# Designing a minibinder for a eucalyptus histidine-containing phosphotransfer protein

Target, from Eucalyptus grandis: MDADLVQMQKKLADYQNALFKEGILDSQYLELHELQDESNPEFVVEVVYLFLADSEKLLDDLSGDLIGAPRIKNACIEFQKFCQEKNIRGCLRYLQQMKQEFDLVKSKLKALFALEQNVVAAGGLIPKMQPIDLID

Starting binder, 63 residues: KKKKKKKIKYAQAYYILFNMFFNRVEKRFEKDDGDGGDDLFLFDEIMEKFLEKMDKKMKKMLQ

Here is the predicted structure of the unmutated complex.
Amino acid sequence: MDADLVQMQKKLADYQNALFKEGILDSQYLELHELQDESNPEFVVEVVYLFLADSEKLLDDLSGDLIGAPRIKNACIEFQKFCQEKNIRGCLRYLQQMKQEFDLVKSKLKALFALEQNVVAAGGLIPKMQPIDLID
Amino acid sequence: KKKKKKKIKYAQAYYILFNMFFNRVEKRFEKDDGDGGDDLFLFDEIMEKFLEKMDKKMKKMLQ
Repeated sequence: MDADLVQMQKKLADYQNALFKEGILDSQYLELHELQDESNPEFVVEVVYLFLADSEKLLDDLSGDLIGAPRIKNACIEFQKFCQEKNIRGCLRYLQQMKQEFDLVKSKLKALFALEQNVVAAGGLIPKMQPIDLID
Repeated sequence: KKKKKKKIKYAQAYYILFNMFFNRVEKRFEKDDGDGGDDLFLFDEIMEKFLEKMDKKMKKMLQ
């Protein structure tokens, strides 16, 4: 095993451990990997990107419902009524904070996948993840 | 049959990913809650609406 591959694998493992320590990943991410098999070896990467894209659009739709676009769908009217009864400014604040957390998670996972691709492109194996929260 | 089994895997993955994201966001707002309970109810209702939209999308995937 050449020194460059070993260094890439170490960098990947260190980053994985950092993401578990930060709470970006947890044991549910391991459950996600259990769904992947040899017939679709890119399943986890694919579904994470699909989920991130769908989630970003849904958060944007909810925020747009509160800004009051004049072209109204039934679902928009129901959510707008709820927010007007409670605190429309507070709802927008929480939606923006959710977007910020989502963007952070997205950025961290993109960096993780890039490190994984480097190891795979060099012909190496991706180390098994060991969540720090699951170690005694 | 295989097509439906593959769609079920994607729906399962979406629920796993949503729970992962929801748990992180929930913990973030629990630590920032320093005043009345109205802010907690706002967060819970926003997350419920987000889950409703995601659940509808996943149910359409299974059709």

The binder lays two helices against a mostly helical site. Its first helix covers a hydrophobic patch formed by target L32, F43, V47 and F51, then continues toward target M98 and E101. Its second runs past target Y94, L62 and L58 to D54.

All structures and binding effects here are model predictions, and experiments might disagree. Each design is compared with the parent, the best design so far. Changes are always to the binder, and target residues are labelled as such.

## Q12->E/F29->L/D39->N/F50->I

Q12 grazes target L35, and F29 rests on target Y94, Q97 and M98. D39 forms a salt bridge with target R93, while F50 covers target S55, L58, L59 and L62.

Together, the changes are predicted to neither help nor hurt binding. L29 keeps the same partners, neutral N39 gives up the salt bridge, and I50 meets target L58 and M98. Smaller hydrophobic side chains seem adequate at 29 and 50, though opposing effects could cancel. The parent stays.

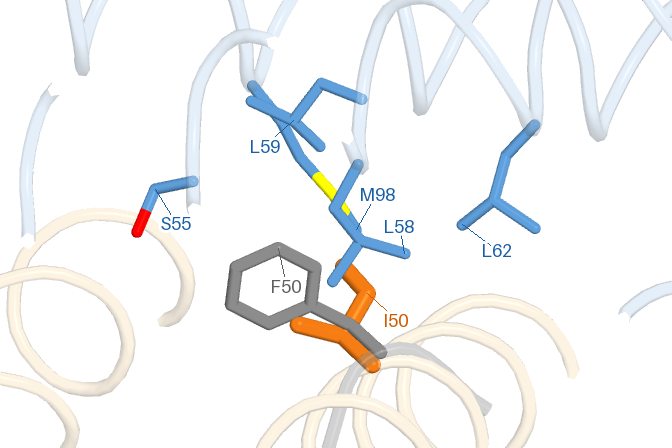
F50->I near target L58, L62 and M98, with the old side chain gray, the new one orange and target residues blue. Dashes in these pictures mark polar contacts in a single prediction; the text counts only contacts that most of the models share.

## G36->D

G36, early in the second helix, has no lasting contact with the target. Were the binder to take on aspartate here, the predicted result would be essentially unchanged binding. D36 finds no partner either, which probably explains the indifference. Glycine is retained.

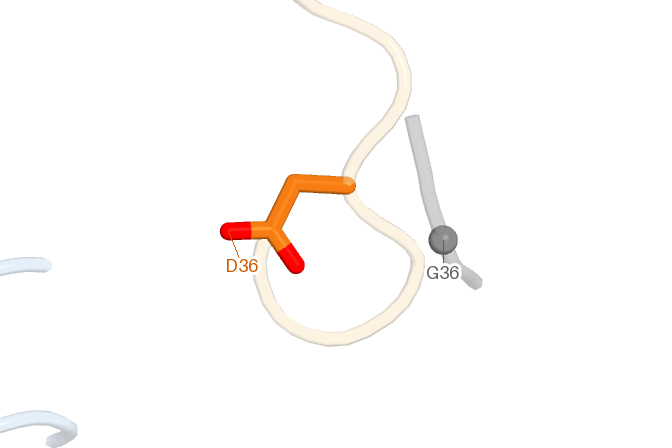
G36->D, with no target residue near enough to draw.

## F29->N

F29 lies late in the first helix, against target Y94, Q97 and M98. The computed outcome for asparagine, relative to the parent, is a wash. N29 still touches target Y94 and hydrogen-bonds to target Q97, while binder R28 loses its salt bridge to target E101. A polar contact can apparently stand in for the ring. The change is not kept.

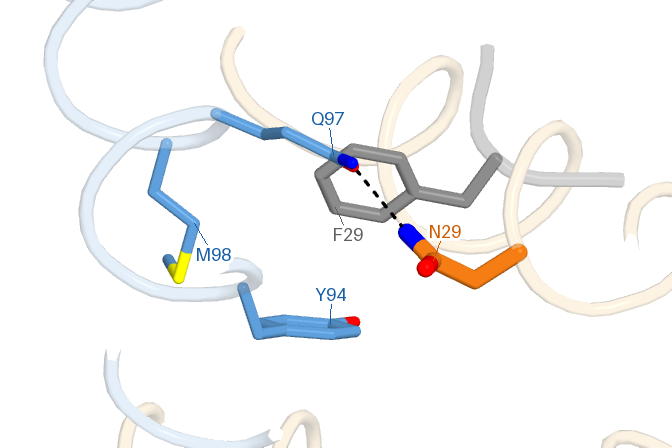
F29->N beside target Y94, Q97 and M98.

## V25->M

V25, in the first helix, packs against target E101. The predicted verdict on methionine is an improved binder. M25 keeps that contact and also reaches target M98. Its longer, flexible side chain probably covers hydrophobic surface that valine cannot reach, and methionine generally suits helices better. This design becomes the parent.

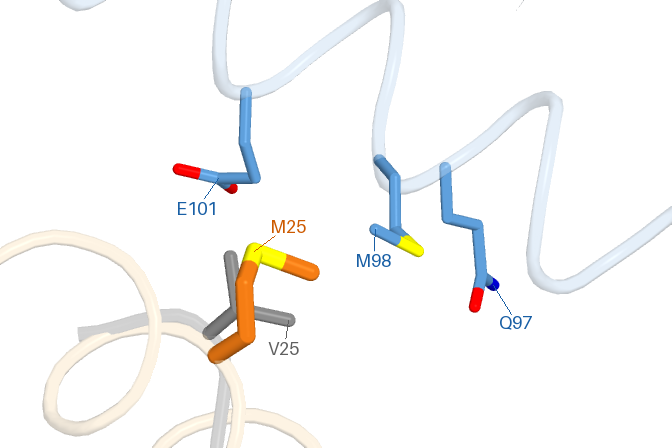
V25->M beside target Q97, M98 and E101.

## L17->N/M20->A/E45->D/K53->E

L17 sits among target L32, V47, V48 and F51, and M20 against target L25, Q28 and Y29. E45 touches target F82. K53 lies along target L58 and L62 and pairs with target D65.

The predicted outcome is a loss of affinity. N17 retains only target F51 and A20 only target Q28, D45 keeps its contact, and E53 loses the salt bridge. Reduced hydrophobic packing and a charge reversal near an aspartate are both plausible causes. The set is dropped.

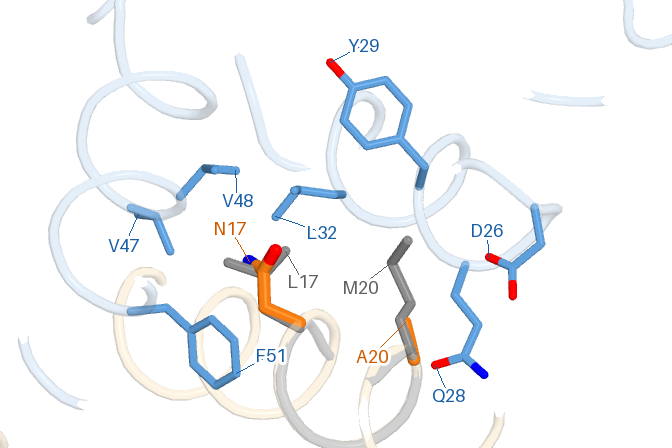
L17->N/M20->A near target Q28, Y29, L32, V47 and F51.

## K9->F/A13->M/F18->W/F29->S

K9 hydrogen-bonds to the backbone of target L35, pairs with target D37 and touches target F43. A13 faces target F43 and V47, F18 meets target F51, and F29 meets target Y94 and Q97.

These changes are predicted to hurt binding severely. The variant has no reliable bound arrangement, so its contacts cannot be read. Phenylalanine cannot make lysine's polar bonds, and methionine may crowd position 13, but neither effect is isolated. The parent stands.

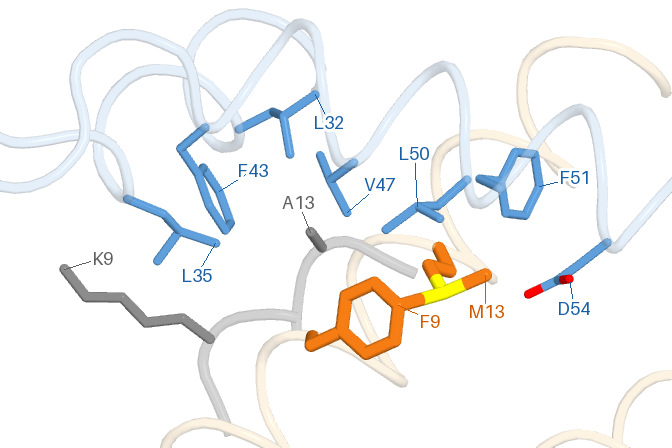
K9->F/A13->M overlaid on the parent's pose, near target L32, L35, F43 and V47.

## K6->L/R28->N/M54->T/K57->H

K6 brushes target N40, and M54 packs against target F51. R28 and K57 form salt bridges with target E101 and D54, respectively.

Were the binder to adopt all four changes, a loss of binding would be expected. N28 hydrogen-bonds to target E101, H57 only skims target D54, and L6 and T54 make no stable contact. The lost charge pairs and lost methionine packing may share the cost. None is carried forward.

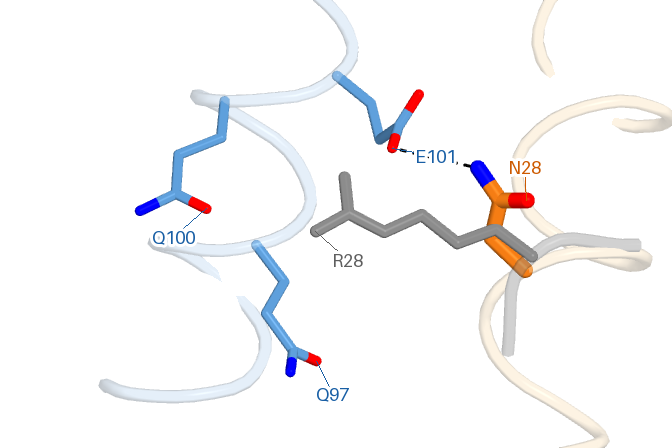
R28->N near target Q97, Q100 and E101.

## G34->N

G34 lies in the loop between the binder's helices, clear of the target. Against the parent, the modelled outcome for asparagine is a draw. N34 also stays clear, so it presumably has little to add or disturb. The parent is unchanged.

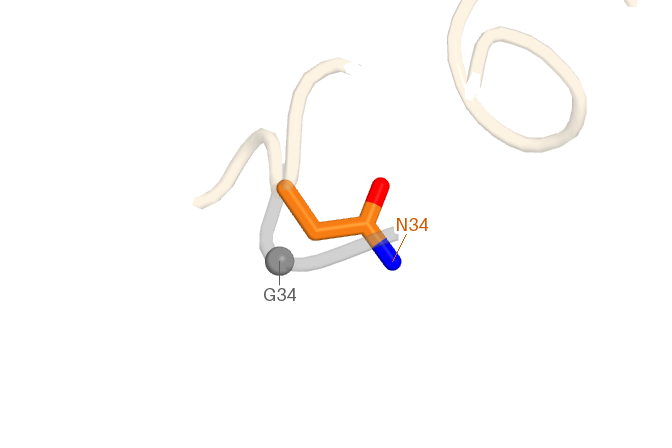
G34->N, with no target residue in drawing range.

## A13->Y/F18->Y/F21->H/L42->F

A13 faces target F43 and V47, and F18 touches target F51. F21 packs against target M98, E101 and F102, and L42 against target F82 and Y94.

The predicted verdict is a badly impaired binder. No dependable pose emerges, leaving the cause uncertain. Tyrosine may be too bulky at 13, and histidine too polar for the mostly hydrophobic surroundings of 21. The design is set aside.

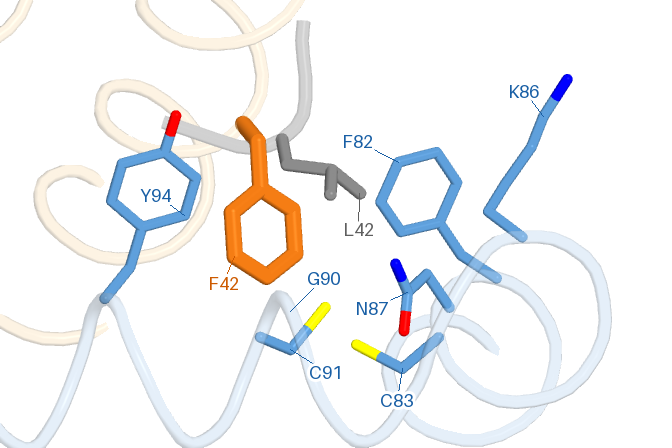
L42->F overlaid on the parent's pose, near target F82, C91 and Y94.

## Y10->E/N23->L/D39->F/K49->M

Y10 spreads over target F43, E46, V47 and L50, hydrogen-bonding to that glutamate. N23 grazes target Q28, D39 contacts target Y94, and K49 touches target F79.

Affinity is predicted to fall. E10 only brushes the old patch, and L23 makes no lasting contact. F39 packs on target Y94 and M98, and M49 on target L58, L62 and C76. This added packing may fail to repay trading a ring for an acid beside target E46. The parent stays.

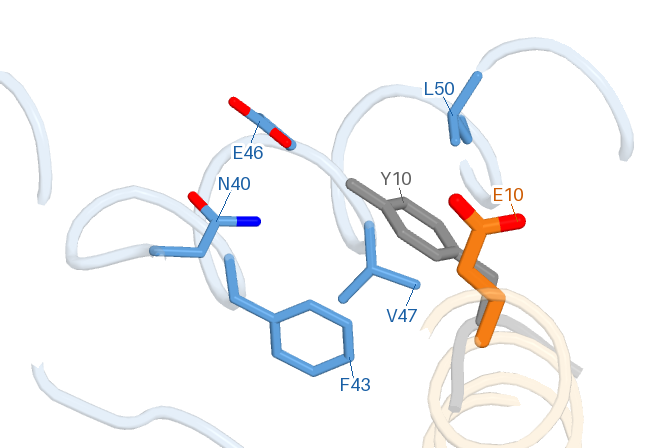
Y10->E near target F43, E46, V47 and L50.

## F29->W

In this parent, F29 touches target Y94 and Q97. Tryptophan is predicted to make binding neither better nor worse. W29 contacts only target Y94, so its extra bulk seems to find no use. With leucine and asparagine also tolerated, the position looks permissive. Phenylalanine remains.

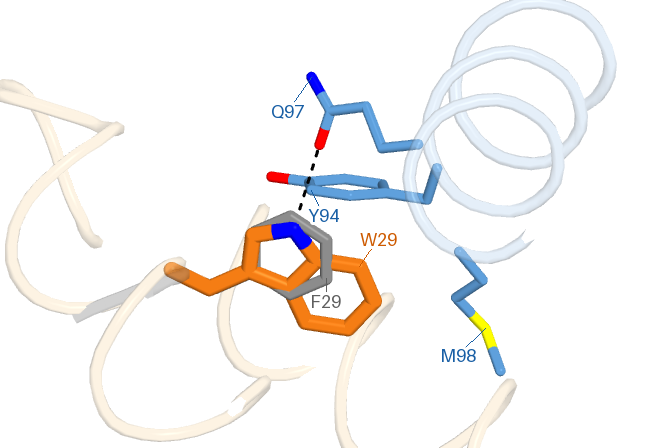
F29->W beside target Y94, Q97 and M98.

## A13->L

A13 points its methyl group at target F43 and V47. Were it to become leucine, the predicted result would be a large loss of binding.

L13 adds contact with target L32, but binder Y14 loses backbone hydrogen bonding to target L50 and F51, and binder Y10 leaves target E46. The larger side chain probably wedges the helix away, which would also fit the methionine and tyrosine designs. An extra hydrophobic contact can cost more than it brings when space is tight. Alanine stays.

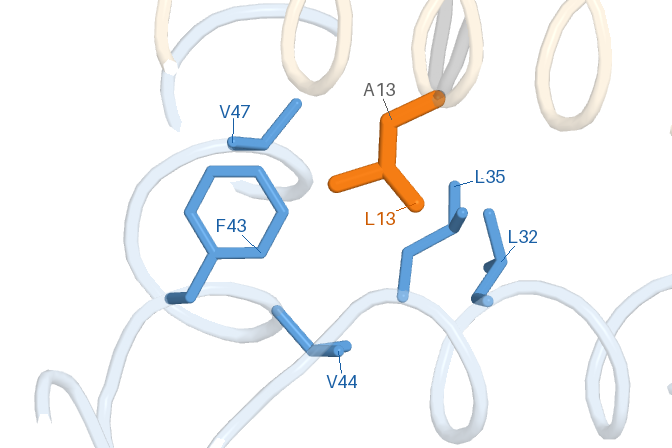
A13->L among target L32, L35, F43 and V47.

## F18->S/R28->K/M47->K/K57->H

F18 touches target F51, and M47 touches target M98. R28 pairs with target E101, and K57 with target D54.

The computed outcome, measured against the parent, is a gain. S18 still meets target F51 and H57 hydrogen-bonds to target D54, but K28 only grazes target E101 and K47 leaves the interface. Binder F22 now reaches target M98, and binder L42 reaches target N87.

The helices may settle more comfortably, though the contacts do not clearly explain the gain. No single change earns the credit, and H57 also appeared in a design predicted to bind worse. All four enter the new parent.

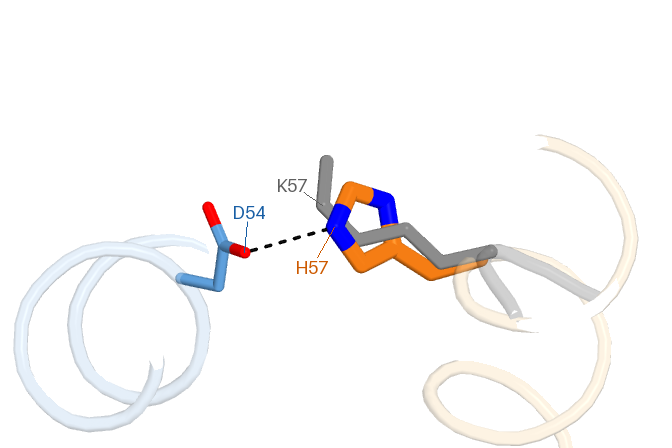
K57->H beside target D54.

## Y14->V/I16->N/F29->H/F50->W

Y14 covers target V47, L50, F51 and D54, hydrogen-bonding to the aspartate and to the leucine's backbone. I16 rests on target Q28, E31 and L32, F29 on target Y94, Q97 and M98, and F50 on target S55, L58 and L59.

The modelled verdict is a much weaker binder. V14 scarcely reaches the target and H29 loses contact, although N16 hydrogen-bonds to target Q28 and E31 and W50 extends to target F51 and M98. Losing the tyrosine's packing and polar bonds is a likely contributor. The parent is retained.

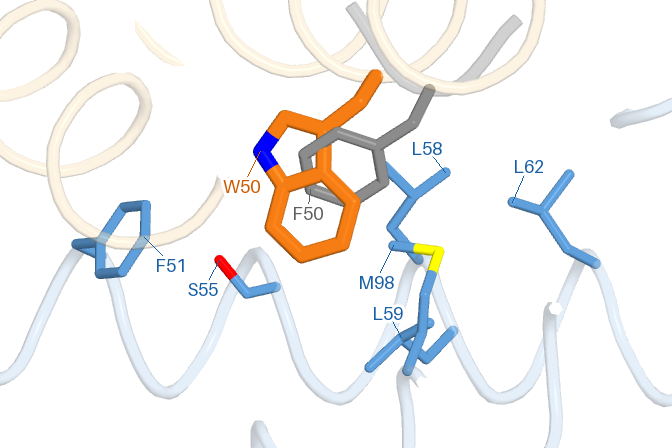
F50->W among target F51, S55, L58, L59 and M98.

## K5->H/D39->E/F50->M/K53->T

K5 is out of contact. D39 pairs with target R93 and hydrogen-bonds to target Y94. F50 covers target S55, L58 and L59, while K53 lies along target L58 and L62 and pairs with target D65.

A steep loss of affinity is predicted. H5 stays free, E39 keeps only the salt bridge, and T53 keeps only target L58. M50 shifts to target L62, F79, L95 and M98, and binder L42 leaves target C91 and Y94. The second helix appears to be displaced, by which change is unclear. The set is dropped.

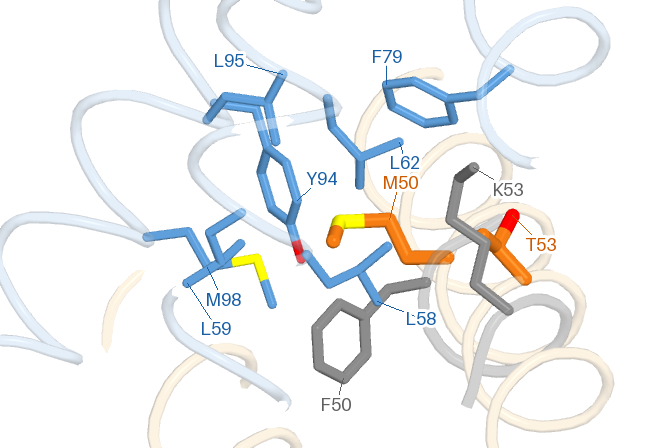
F50->M/K53->T near target L58, L62, F79, L95 and M98.

## L17->S

L17 nestles among target L32, V48 and F51. Serine here is predicted to hurt binding greatly. S17 touches only target F51, while binder Y14 loses target V47 and binder F21 loses target M98. A small polar side chain probably leaves the hydrophobic pocket underfilled and unsettles its neighbours, consistent with the earlier asparagine design. Leucine stays.

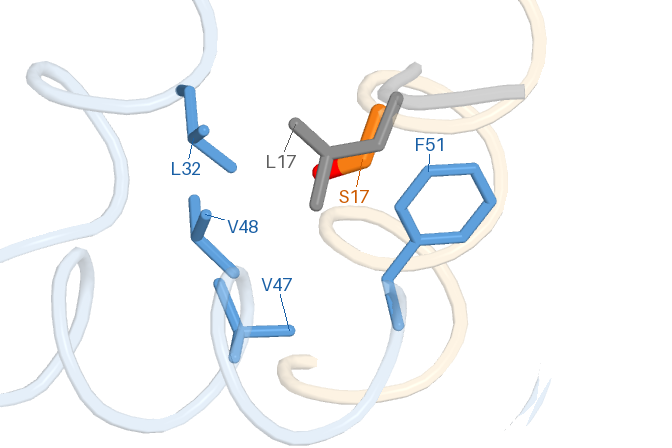
L17->S among target L32, V47, V48 and F51.

## A13->P/Y14->F/F22->K/R24->I

A13 faces target F43 and V47, Y14 hydrogen-bonds to target L50 and D54, and F22 touches target M98. R24 bonds to the backbone of target E22 and pairs with target E101.

Were the binder to take on this set, binding would be expected to fall sharply. P13 adds contact with target L32 and L35, but proline tends to distort helices. F14 keeps the packing without the hydrogen bonds, K22 loses contact, and I24 touches only target I24. Any of these could contribute, and none is kept.

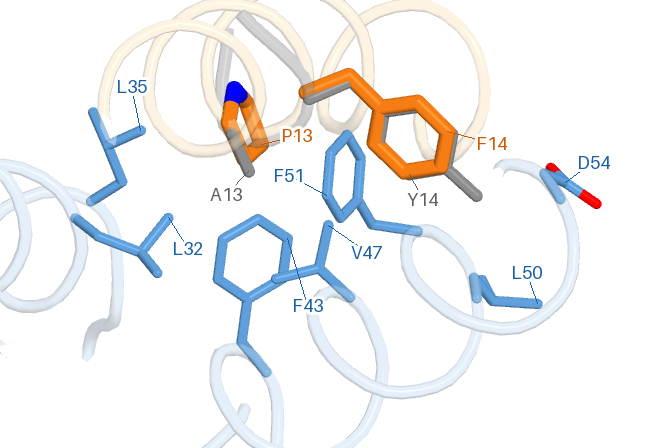
A13->P/Y14->F near target F43, V47, L50, F51 and D54.

## K6->M

K6, near the binder's N terminus, skims target N40. The predicted outcome for methionine, compared with the parent, is a wash. M6 packs against target F43, but this peripheral contact is perhaps too exposed to matter. Lysine is retained.

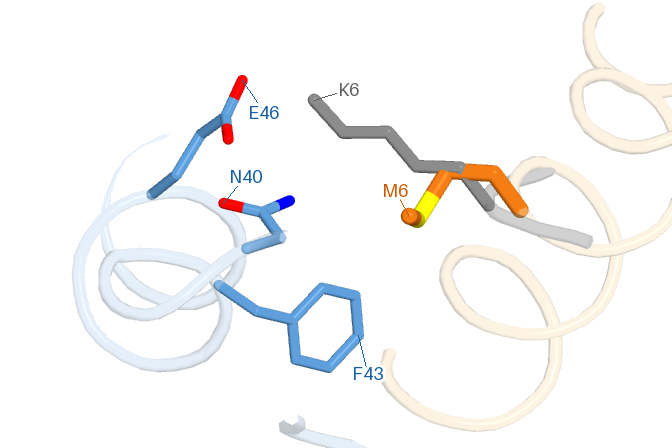
K6->M near target N40, F43 and E46.

## Y14->V/L17->A/F22->W/I46->L

Y14 spans target V47, L50, F51 and D54, and L17 sits among target L32, V48 and F51. F22 touches target M98, and I46 meets target L62, C91, L95 and M98.

The computed verdict is a severely impaired binder. V14 keeps only target L50 and A17 only target F51. W22 still meets target M98, while L46 packs on target F79, Y94, L95 and M98. Shrinking both 14 and 17 probably hollows out the first helix's contact surface. The parent stands.

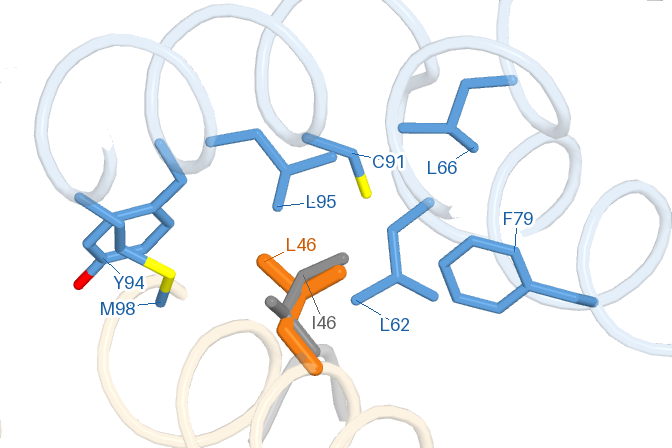
I46->L among target L62, F79, C91, Y94, L95 and M98.

## What the target wants

The best design carries V25->M and F18->S/R28->K/M47->K/K57->H. It is predicted to bind far better than the starting binder, with a confidently modelled interface.

Final binder: KKKKKKKIKYAQAYYILSNMFFNRMEKKFEKDDGDGGDDLFLFDEIKEKFLEKMDKHMKKMLQ

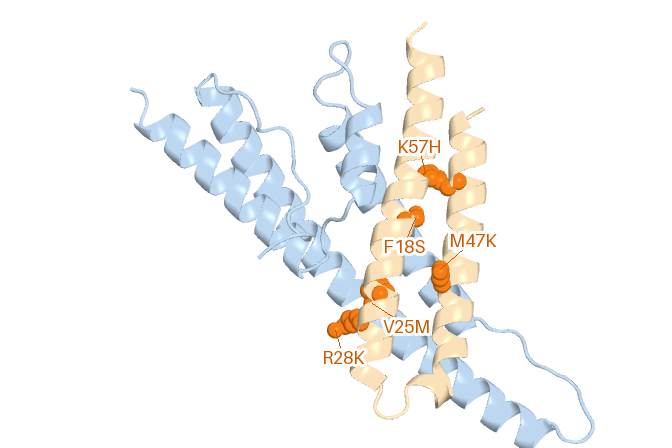
The final complex, with the target pale blue, the binder pale orange and side chains differing from the start as orange spheres.

Single changes give the clearest guidance. The predictions favor a small residue at binder position 13 against target F43 and V47, leucine at 17 in the pocket of target L32, V48 and F51, and methionine at 25 reaching target M98.

Combined changes suggest, less firmly, keeping binder Y10 and Y14, which both pack and hydrogen-bond to target E46 and D54, respectively. Binder F21, L42, I46 and F50 supply further hydrophobic cover, while binder K9, R24 and K53 pair with target D37, E101 and D65. Binder positions 6, 29, 34 and 36 tolerate the single changes tried, without predicted benefit.

The predictions argue against bulk or proline at 13, small or polar residues at 17, and removing the tyrosines at 10 and 14. They favor side chains that fit the available space, since added contacts alone do not ensure stronger predicted binding.